# Mutational analysis of a nanobody against ferredoxin:thioredoxin reductase

The starting design was a 113-residue nanobody, modelled against a helix and neighbouring loops of ferredoxin:thioredoxin reductase from Alkalispirochaeta. All structures and outcomes here were predicted by computation, and none came from an experiment.

Target sequence: MKKRSLEETRRFIEQAARHYGWVPVQDQEFHDQIARGLTENVNRYGYYLCPCRDGEGLRQEDRDIICPCRYAAPDIDDHGQCFCGLFLSPGKAREGSPVSQIPERRPQNY

Starting nanobody: EVQLVESGGGVVQPGGSLRLSCVASRIIVSTRMMAWYRQTPGNQRDWLATITPSGITIYADSVKGRFTVSRDNAKNTVYLQMNSLRPEDTALYYCRDNFYGYWGQGTLVTVSS

The predicted pose of the binder on its target:
């Protein structure tokens, strides 16, 4: 199986942002860390598993946290950023404020 | 407040090895993207390596194959194993949670004859 490249991941990020009306995080070093994490995950699991979360490694179990995750839109509405900080609202991007830890919206089982 | 305390730095000869430690308080390292950076005088801090919550490790090209990031969740500690050290690796080394902009004092690594 051919491995996905970092450049393919960068294109994916741009396409997803354009589709949803979001802006990729502008801190290039942070962007590169997330993009490299996504690249490792797609090559390991076969899908762009969120690098900021610990998934099950099975597509059906991880469906809600495949990038862009199910929680990205409401998190961007509420905080200006998604959980990983990869995608920003246009307003937050214009402000230039740094990404931060936001509360986990994903339901957790105990 | 979040505290990250780096240790394990020292003086080694070229080709030598060191293991750096980063003990965290007030965060759980296994739930975070934890990263190592280094800084030389007059330059910005450079990213080196990151370990993700799932245990995926990613590296800057300059250190890939020589440095290994890992963690011990029971000790809430992140490690950087540095092998095949070169004089260019001389720097102050920091660990960091990617979202908190707090920098500690770091741990100094000197690679010289």
């Amino acid at each position: 199986m051919k491995k996905r490249s970092l450049e393919e991941t960068r294109r994916f990020i741009e396409q997803a942002a354009r589709h949803y009306g979001w802006v990729p995080v502008q801190d290039q070093e942070f962007h590169d860390q997330i993009a490299r994490g996504l690249t490792e995950n797609v090559n390991r699991y076969g899908y762009y598993l969120c690098p900021c979360r610990d998934g099950e490694g099975l597509r059906q179990e991880d469906r809600d946290i495949i990038c862009p995750c199910r929680y990205a839109a409401p998190d961007i509405d509420d905080h200006g950023q998604c959980f990983c900080g990869l995608f920003l609202s246009p307003g937050k991007a214009r402000e230039g404020s740094p990404v931060s830890q936001i509360p986990e919206r994903r339901p957790q089982n105990y | 407040e979040v505290q990250l305390v780096e240790s394990g730095g020292g003086v080694v000869q070229p080709g030598g090895s060191l293991r750096l430690s980063c003990v965290a308080s007030r965060i759980i390292v296994s739930t975070r993207m934890m990263a190592w950076y280094r800084q030389t005088p007059g330059n910005q801090r450079d990213w080196l390596a990151t370990i993700t919550p799932s245990g995926i490790t990613i590296y800057a090209d300059s250190v890939k194959g020589r440095f290994t990031v890992s963690r011990d969740n029971a000790k809430n500690t992140v490690y950087l194993q540095m092998n095949s050290l070169r004089p260019e690796d001389t720097a102050l080394y920091y660990c960091r949670d990617n979202f908190y902009g707090y920098w500690g004092q770091g741990t100094l690594v000197t690679v010289s004859s």

Numbering is sequential along each chain and follows no antibody scheme. On the helix, target Gln33 formed hydrogen bonds with binder Tyr37, Thr50 and Asn98, and target Arg36 made a salt bridge with binder Asp61. CDR2 lay against the target loop around Cys52, while Phe99 of CDR3 sat between target Phe30, Cys84 and Val99 to Gln101. All mutations were in the binder.

## Step 1

Met33, which touched target Ile34 and Cys52, was changed to Asp. Ala35, grazing target Gln33, became His, and Asn98, against target Phe30 and Gln33, became Tyr. The variant ranked far worse than the start. It had no reliable pose, possibly because a charge now faced a hydrophobic patch.

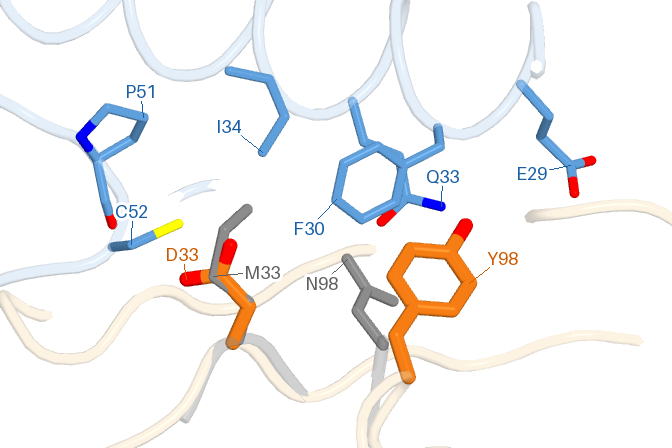
Asn98 to Tyr and Met33 to Asp, overlaid on the earlier pose, with old side chains gray, new ones orange and target residues, including Phe30, Gln33 and Ile34, blue. Each close-up shows one of several predicted models, with close polar atoms joined by dashes; the description keeps to bonds found in a majority of the models.

## Step 2

Ile58 to Leu altered a CDR2 contact with target Gln33, Arg36 and Gly37, and Tyr100 to Ser removed a ring that brushed target Gln101. Predicted affinity was essentially unchanged, and the start was kept. Leu58 met target Arg36, Gly37 and Glu40, apparently an even trade, while binder Ser100 made no lasting contact.

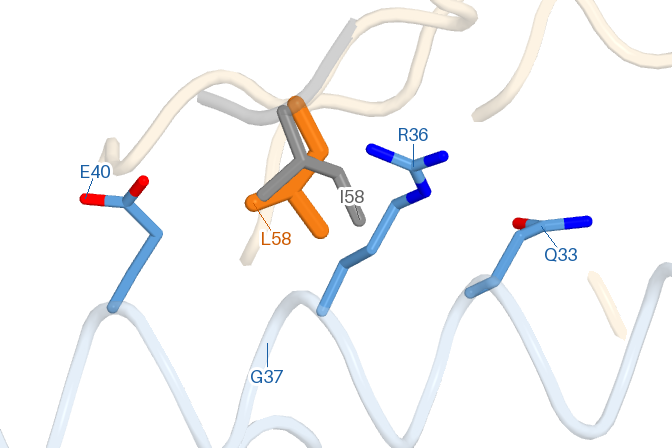
Ile58 to Leu beside target Gln33, Arg36, Gly37 and Glu40.

## Step 3

Thr31 to Leu, Ser54 to Pro and Asn98 to Arg replaced residues that, respectively, grazed target Cys52, rested on target Asp54 and bonded to target Gln33. The set was predicted to destabilize the complex greatly. No dependable structure emerged to show why.

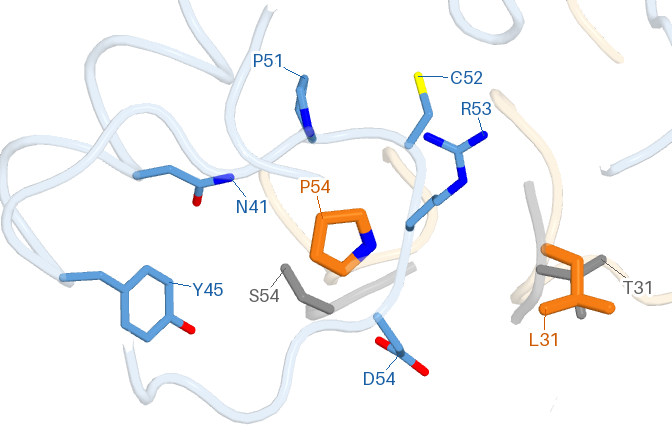
Ser54 to Pro and Thr31 to Leu near target Cys52, Arg53 and Asp54.

## Step 4

Ser54, against target Asp54, became Thr, and Tyr100, at the edge of target Gln101, became Gly. This was a far poorer predicted binder. Its placement was uncertain, and the modest original contacts did not explain so large a loss.

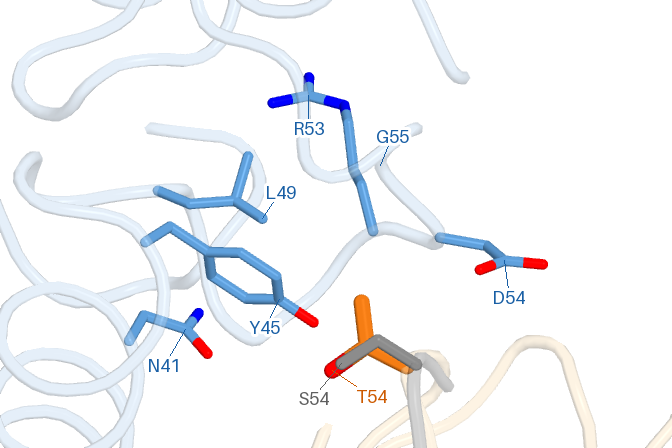
Ser54 to Thr near target Arg53, Asp54 and Gly55.

## Step 5

Thr50 to Ile removed a hydroxyl bonded to target Gln33. With it came Ser54 to Asp, beside target Asp54, and Tyr59 to Gly, at a faint contact with target Arg36. Predicted affinity decreased sharply. The pose was unresolved, but a lost hydrogen bond and repulsion between aspartates were plausible causes.

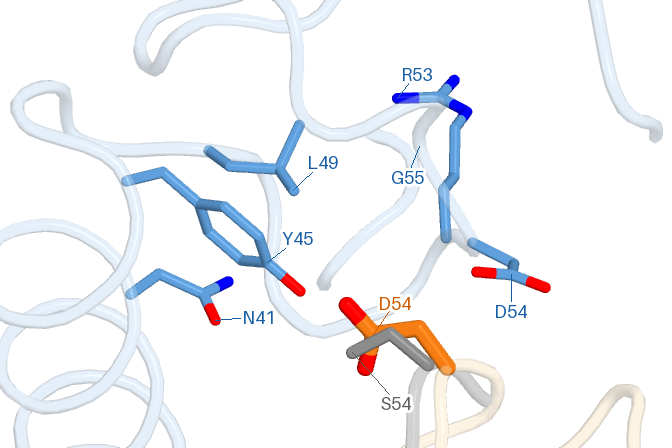
Ser54 to Asp, overlaid on the earlier pose, near target Arg53 and Asp54.

## Step 6

Pro53, on target Cys52 to Asp54, became Lys, and Ile56, on target Glu40 and Arg44, became Val. Phe99 to Tyr added a hydroxyl to the ring by target Phe30 and Cys84. The design ranked far worse and could not be placed reliably. Losing proline may have loosened CDR2, or the hydroxyl may have fitted poorly.

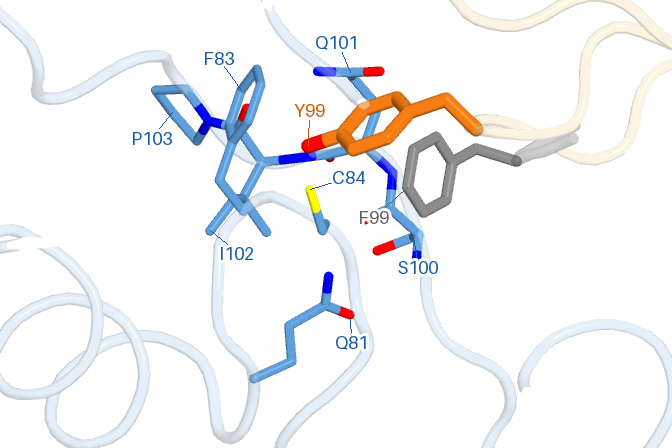
Phe99 to Tyr, overlaid on the earlier pose, near target Phe83, Cys84 and Gln101.

## Step 7

Leucine replaced both Tyr59, which skimmed target Arg36, and Phe99, which spanned target Phe30, Cys84 and Val99 to Gln101. Predicted affinity decreased. Leu59 still only skimmed, Leu99 reached just target Phe30, and binder Arg32 lost its hydrogen bond to target Gln101. Leucine probably filled the ring's site incompletely.

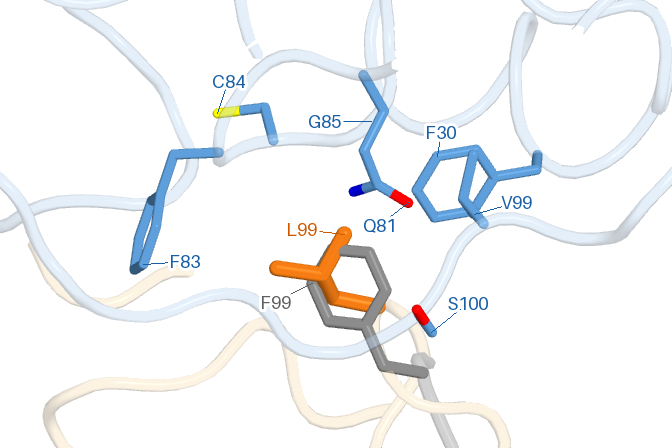
Phe99 to Leu among target Phe30, Cys84 and Val99.

## Step 8

Arg32 to Thr replaced the CDR1 partner of target Gln101, and Phe99 to Lys replaced the ring against target Phe30 and Cys84. Together they were predicted to destabilize the complex severely. No clear pose remained, perhaps because lysine's charge was costly to bury.

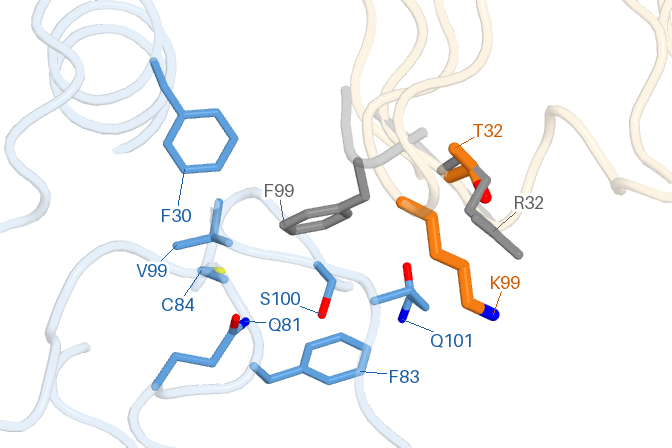
Phe99 to Lys and Arg32 to Thr, overlaid on the earlier pose, near target Phe30, Cys84 and Gln101.

## Step 9

Pro53, on the target's Cys52 loop, became Met, and Ile58, on target Gln33, Arg36 and Gly37, became His. A far poorer predicted binder resulted. It lacked a trustworthy pose, though a more flexible loop or a polar ring against the helix could have been responsible.

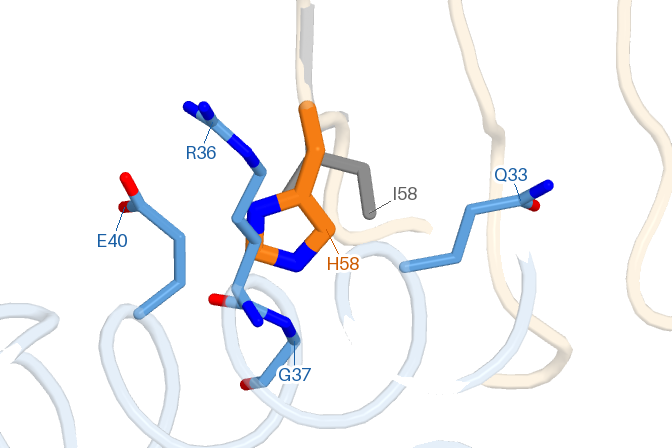
Ile58 to His, overlaid on the earlier pose, near target Gln33, Arg36 and Gly37.

## Step 10

Phe99, in its site by target Phe30 and Cys84, became Asn, and Gly101, which had no stable contact, became Asp. The pair ranked worse. Binder Asp101 stayed unengaged, and Asn99 touched only target Gln101, with a backbone hydrogen bond that apparently could not replace the ring's packing.

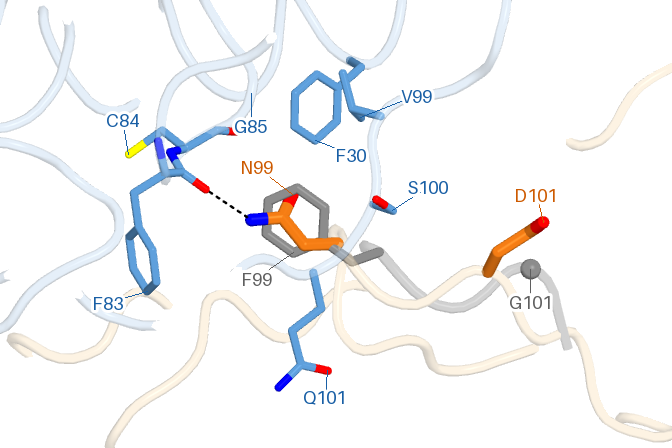
Phe99 to Asn and Gly101 to Asp, with target Phe30, Cys84 and Gln101.

## Step 11

Arg32 to His and Asn98 to Gln changed the hydrogen-bond partners of target Gln101 and Gln33, while Tyr59 to Ile changed a marginal neighbour of target Arg36. Predicted affinity decreased steeply. No pose was convincing, perhaps because those bonds depended on side-chain length.

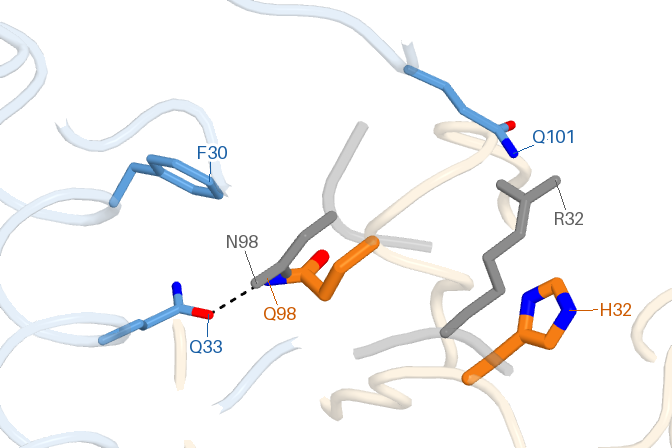
Asn98 to Gln and Arg32 to His near target Phe30, Gln33 and Gln101.

## Step 12

Ile58, on the target helix around Arg36, became Asn, and Tyr100, scarcely reaching target Gln101, became His. The variant ranked far worse than the start, still the running best. Its pose was uncertain, but together with steps 2 and 9 it suggested that position 58 needed an aliphatic side chain.

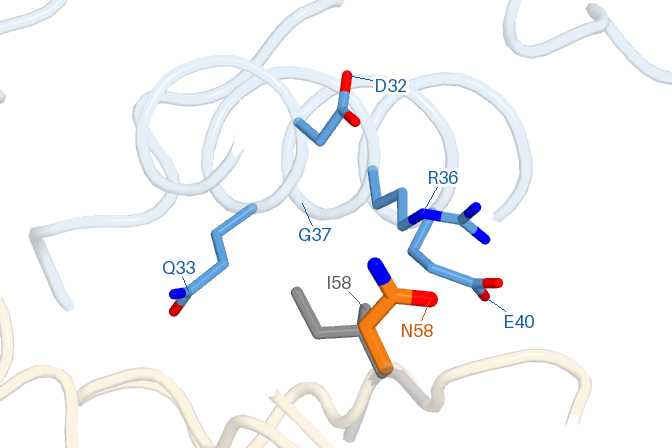
Ile58 to Asn, overlaid on the earlier pose, near target Gln33, Arg36 and Gly37.

## Step 13

Ser54 to Gly removed the side chain against target Asp54, and Asn98 to Phe replaced the amide that touched target Phe30 and bonded to Gln33. Predicted affinity increased, and this became the running best. Phe98 lay against target Phe30, Gln33 and Ile34, while Gly54 only grazed the target. Added hydrophobic burial may have outweighed the hydrogen bonds lost from binder Asn98 and Arg32, although glycine could also have helped.

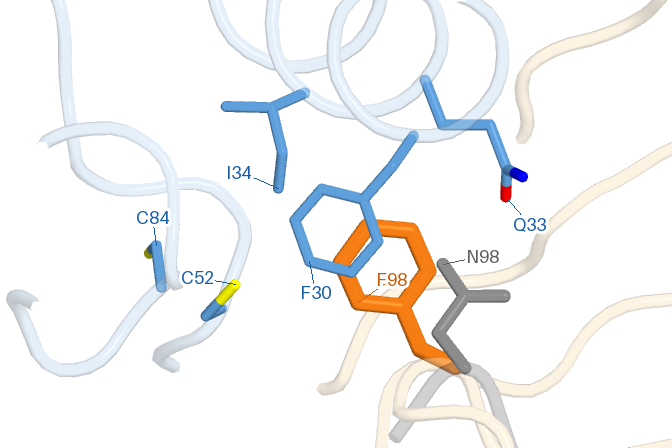
Asn98 to Phe among target Phe30, Gln33 and Ile34.

## Step 14

Pro53, on target Cys52 and Arg53, became Leu, and Gly54, lightly touching target Arg53 and Asp54, reverted to Ser. The changes were predicted to destabilize the complex greatly. No reliable pose survived, hinting that the Pro-Gly pair, common in tight turns, shaped CDR2.

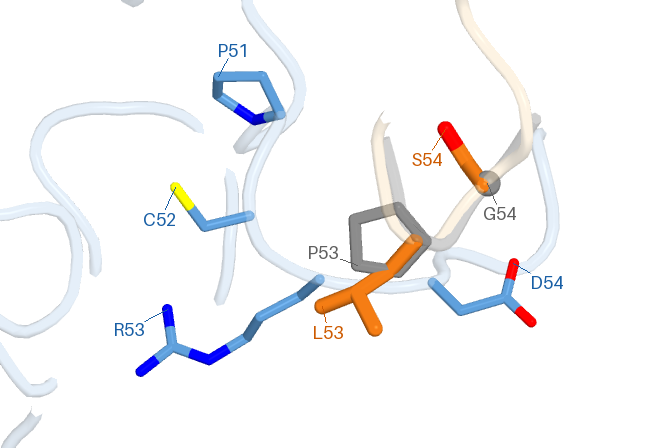
Pro53 to Leu and Gly54 to Ser beside target Pro51 to Asp54.

## Step 15

CDR1 received Thr31 to Arg, Arg32 to Ser and Met33 to Phe. Thr31 had no persistent contact, Arg32 brushed target Gln101, and Met33 touched target Cys52. This better predicted binder became the running best. Phe33 reached target Phe30, Gln33, Ile34 and Cys52, and the Arg31 backbone bonded to target Gln101. Binder Thr52 and Gly54 gained hydrogen bonds to the backbone of target Pro51, while binder Tyr37 and Trp47 lost theirs to target Gln33. Fuller coverage of the hydrophobic patch was a likely contributor, though no mutation was isolated.

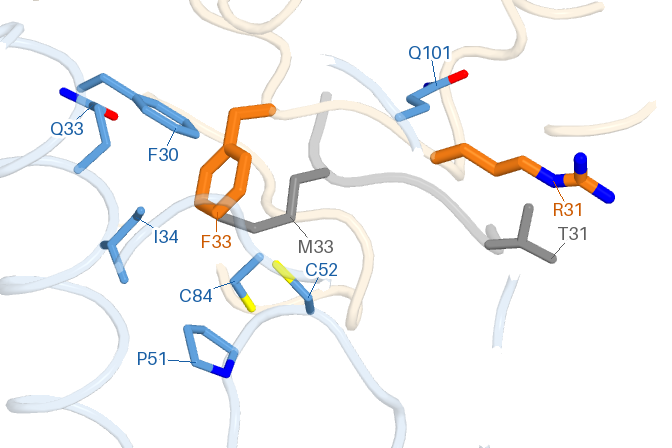
Met33 to Phe and Thr31 to Arg, with target Phe30, Ile34, Cys52 and Gln101.

## Step 16

Gly54, backbone-bonded to target Pro51, became Ser, and Phe99, against target Phe30, Cys84 and Val99 to Gln101, became Asn. The result ranked far worse. Ser54 kept that bond, added another and packed along target Pro51 to Arg53, but Asn99 retained only target Gln101. The extra CDR2 contacts apparently could not offset losing the ring, the glycine or both.

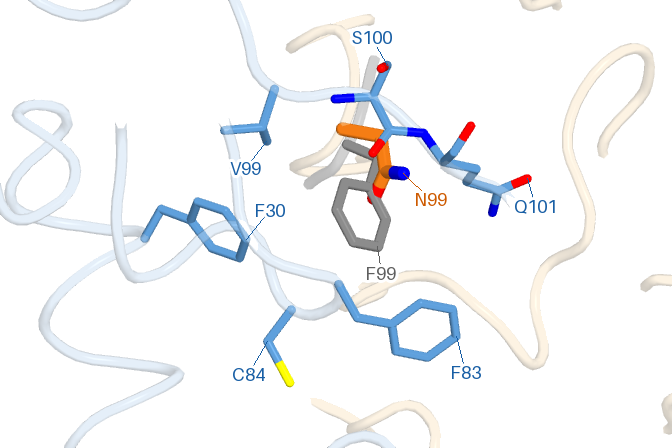
Phe99 to Asn near target Phe30, Cys84 and Gln101.

## Step 17

Thr52 to Ile removed a hydroxyl bonded to the backbone of target Pro51, and Tyr100 to Ser removed a ring that skimmed target Ser100 and Gln101. The pair was predicted to stabilize the complex and was carried forward. Ile52 lay on target Pro51 and Cys52, and binder Ile56 gained target Gly37 and Pro51, although Phe99 lost target Cys84. Binder Ser100 made no lasting contact, so nonpolar packing in CDR2 was the likelier, though unproven, explanation.

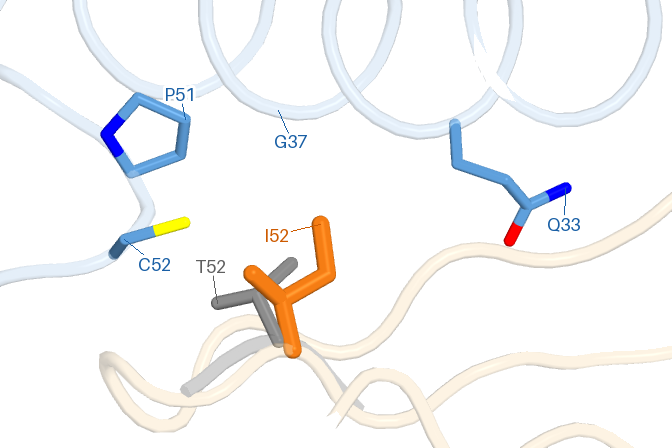
Thr52 to Ile near target Gly37, Pro51 and Cys52.

## Step 18

Ile52, on target Pro51 and Cys52, reverted to Thr, and Phe99, on target Phe30 and Val99 to Gln101, became Asn. Predicted affinity decreased. Thr52 regained its hydrogen bond, but Ile56 lost target Gly37 and Pro51, and Asn99 hardly reached target Gln101. Reduced packing at both sites probably contributed.

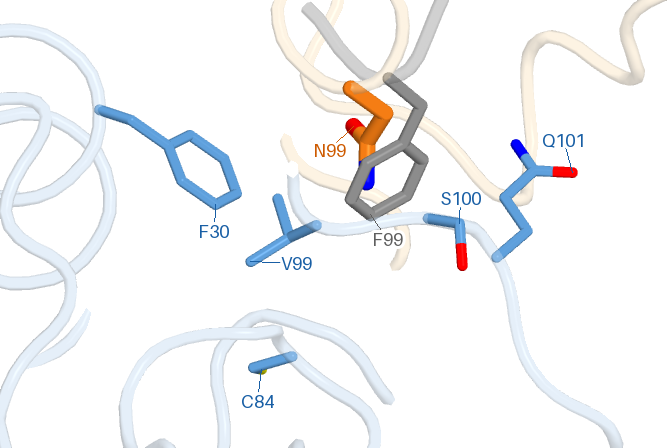
Phe99 to Asn near target Phe30, Val99 and Gln101.

## Final design and target preferences

The design from step 17 was the best overall and ranked far better than the start.

Final nanobody: EVQLVESGGGVVQPGGSLRLSCVASRIIVSRSFMAWYRQTPGNQRDWLATIIPGGITIYADSVKGRFTVSRDNAKNTVYLQMNSLRPEDTALYYCRDFFSGYWGQGTLVTVSS

It carried Thr31 to Arg, Arg32 to Ser, Met33 to Phe, Thr52 to Ile, Ser54 to Gly, Asn98 to Phe and Tyr100 to Ser, and its interface was predicted with confidence.

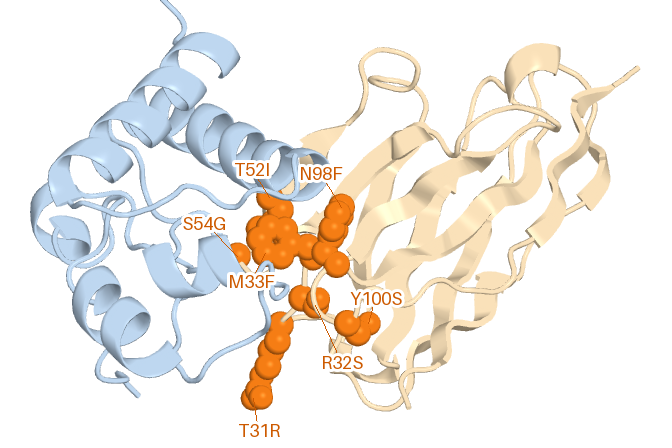
The final complex, with the target pale blue, the binder pale orange and side chains that differ from the start as orange spheres.

Because mutations always came in groups, preferences at single positions remained inferences. The predictions favored an aromatic cluster of binder Phe33, Phe98 and Phe99 around target Phe30, extending to target Ile34, Cys52 and Val99 to Gln101. In CDR2 they favored aliphatic side chains at 52, 56 and 58, covering target Pro51 and the helix, with Pro53 and Gly54 at the turn. Binder Trp47 lay on target Gln33 and Arg36, and binder Arg31 on target Gln101. Polar contacts completed the interface, with Thr50 bonded to target Gln33, and Tyr37 and Arg96 paired with target Glu29.

The predictions disfavored every variant that replaced binder Phe99 or Pro53, put a polar residue at 58, or introduced a charge at 33, 54 or 98. Overall, they favored close nonpolar packing over hydrogen bonds gained at its expense.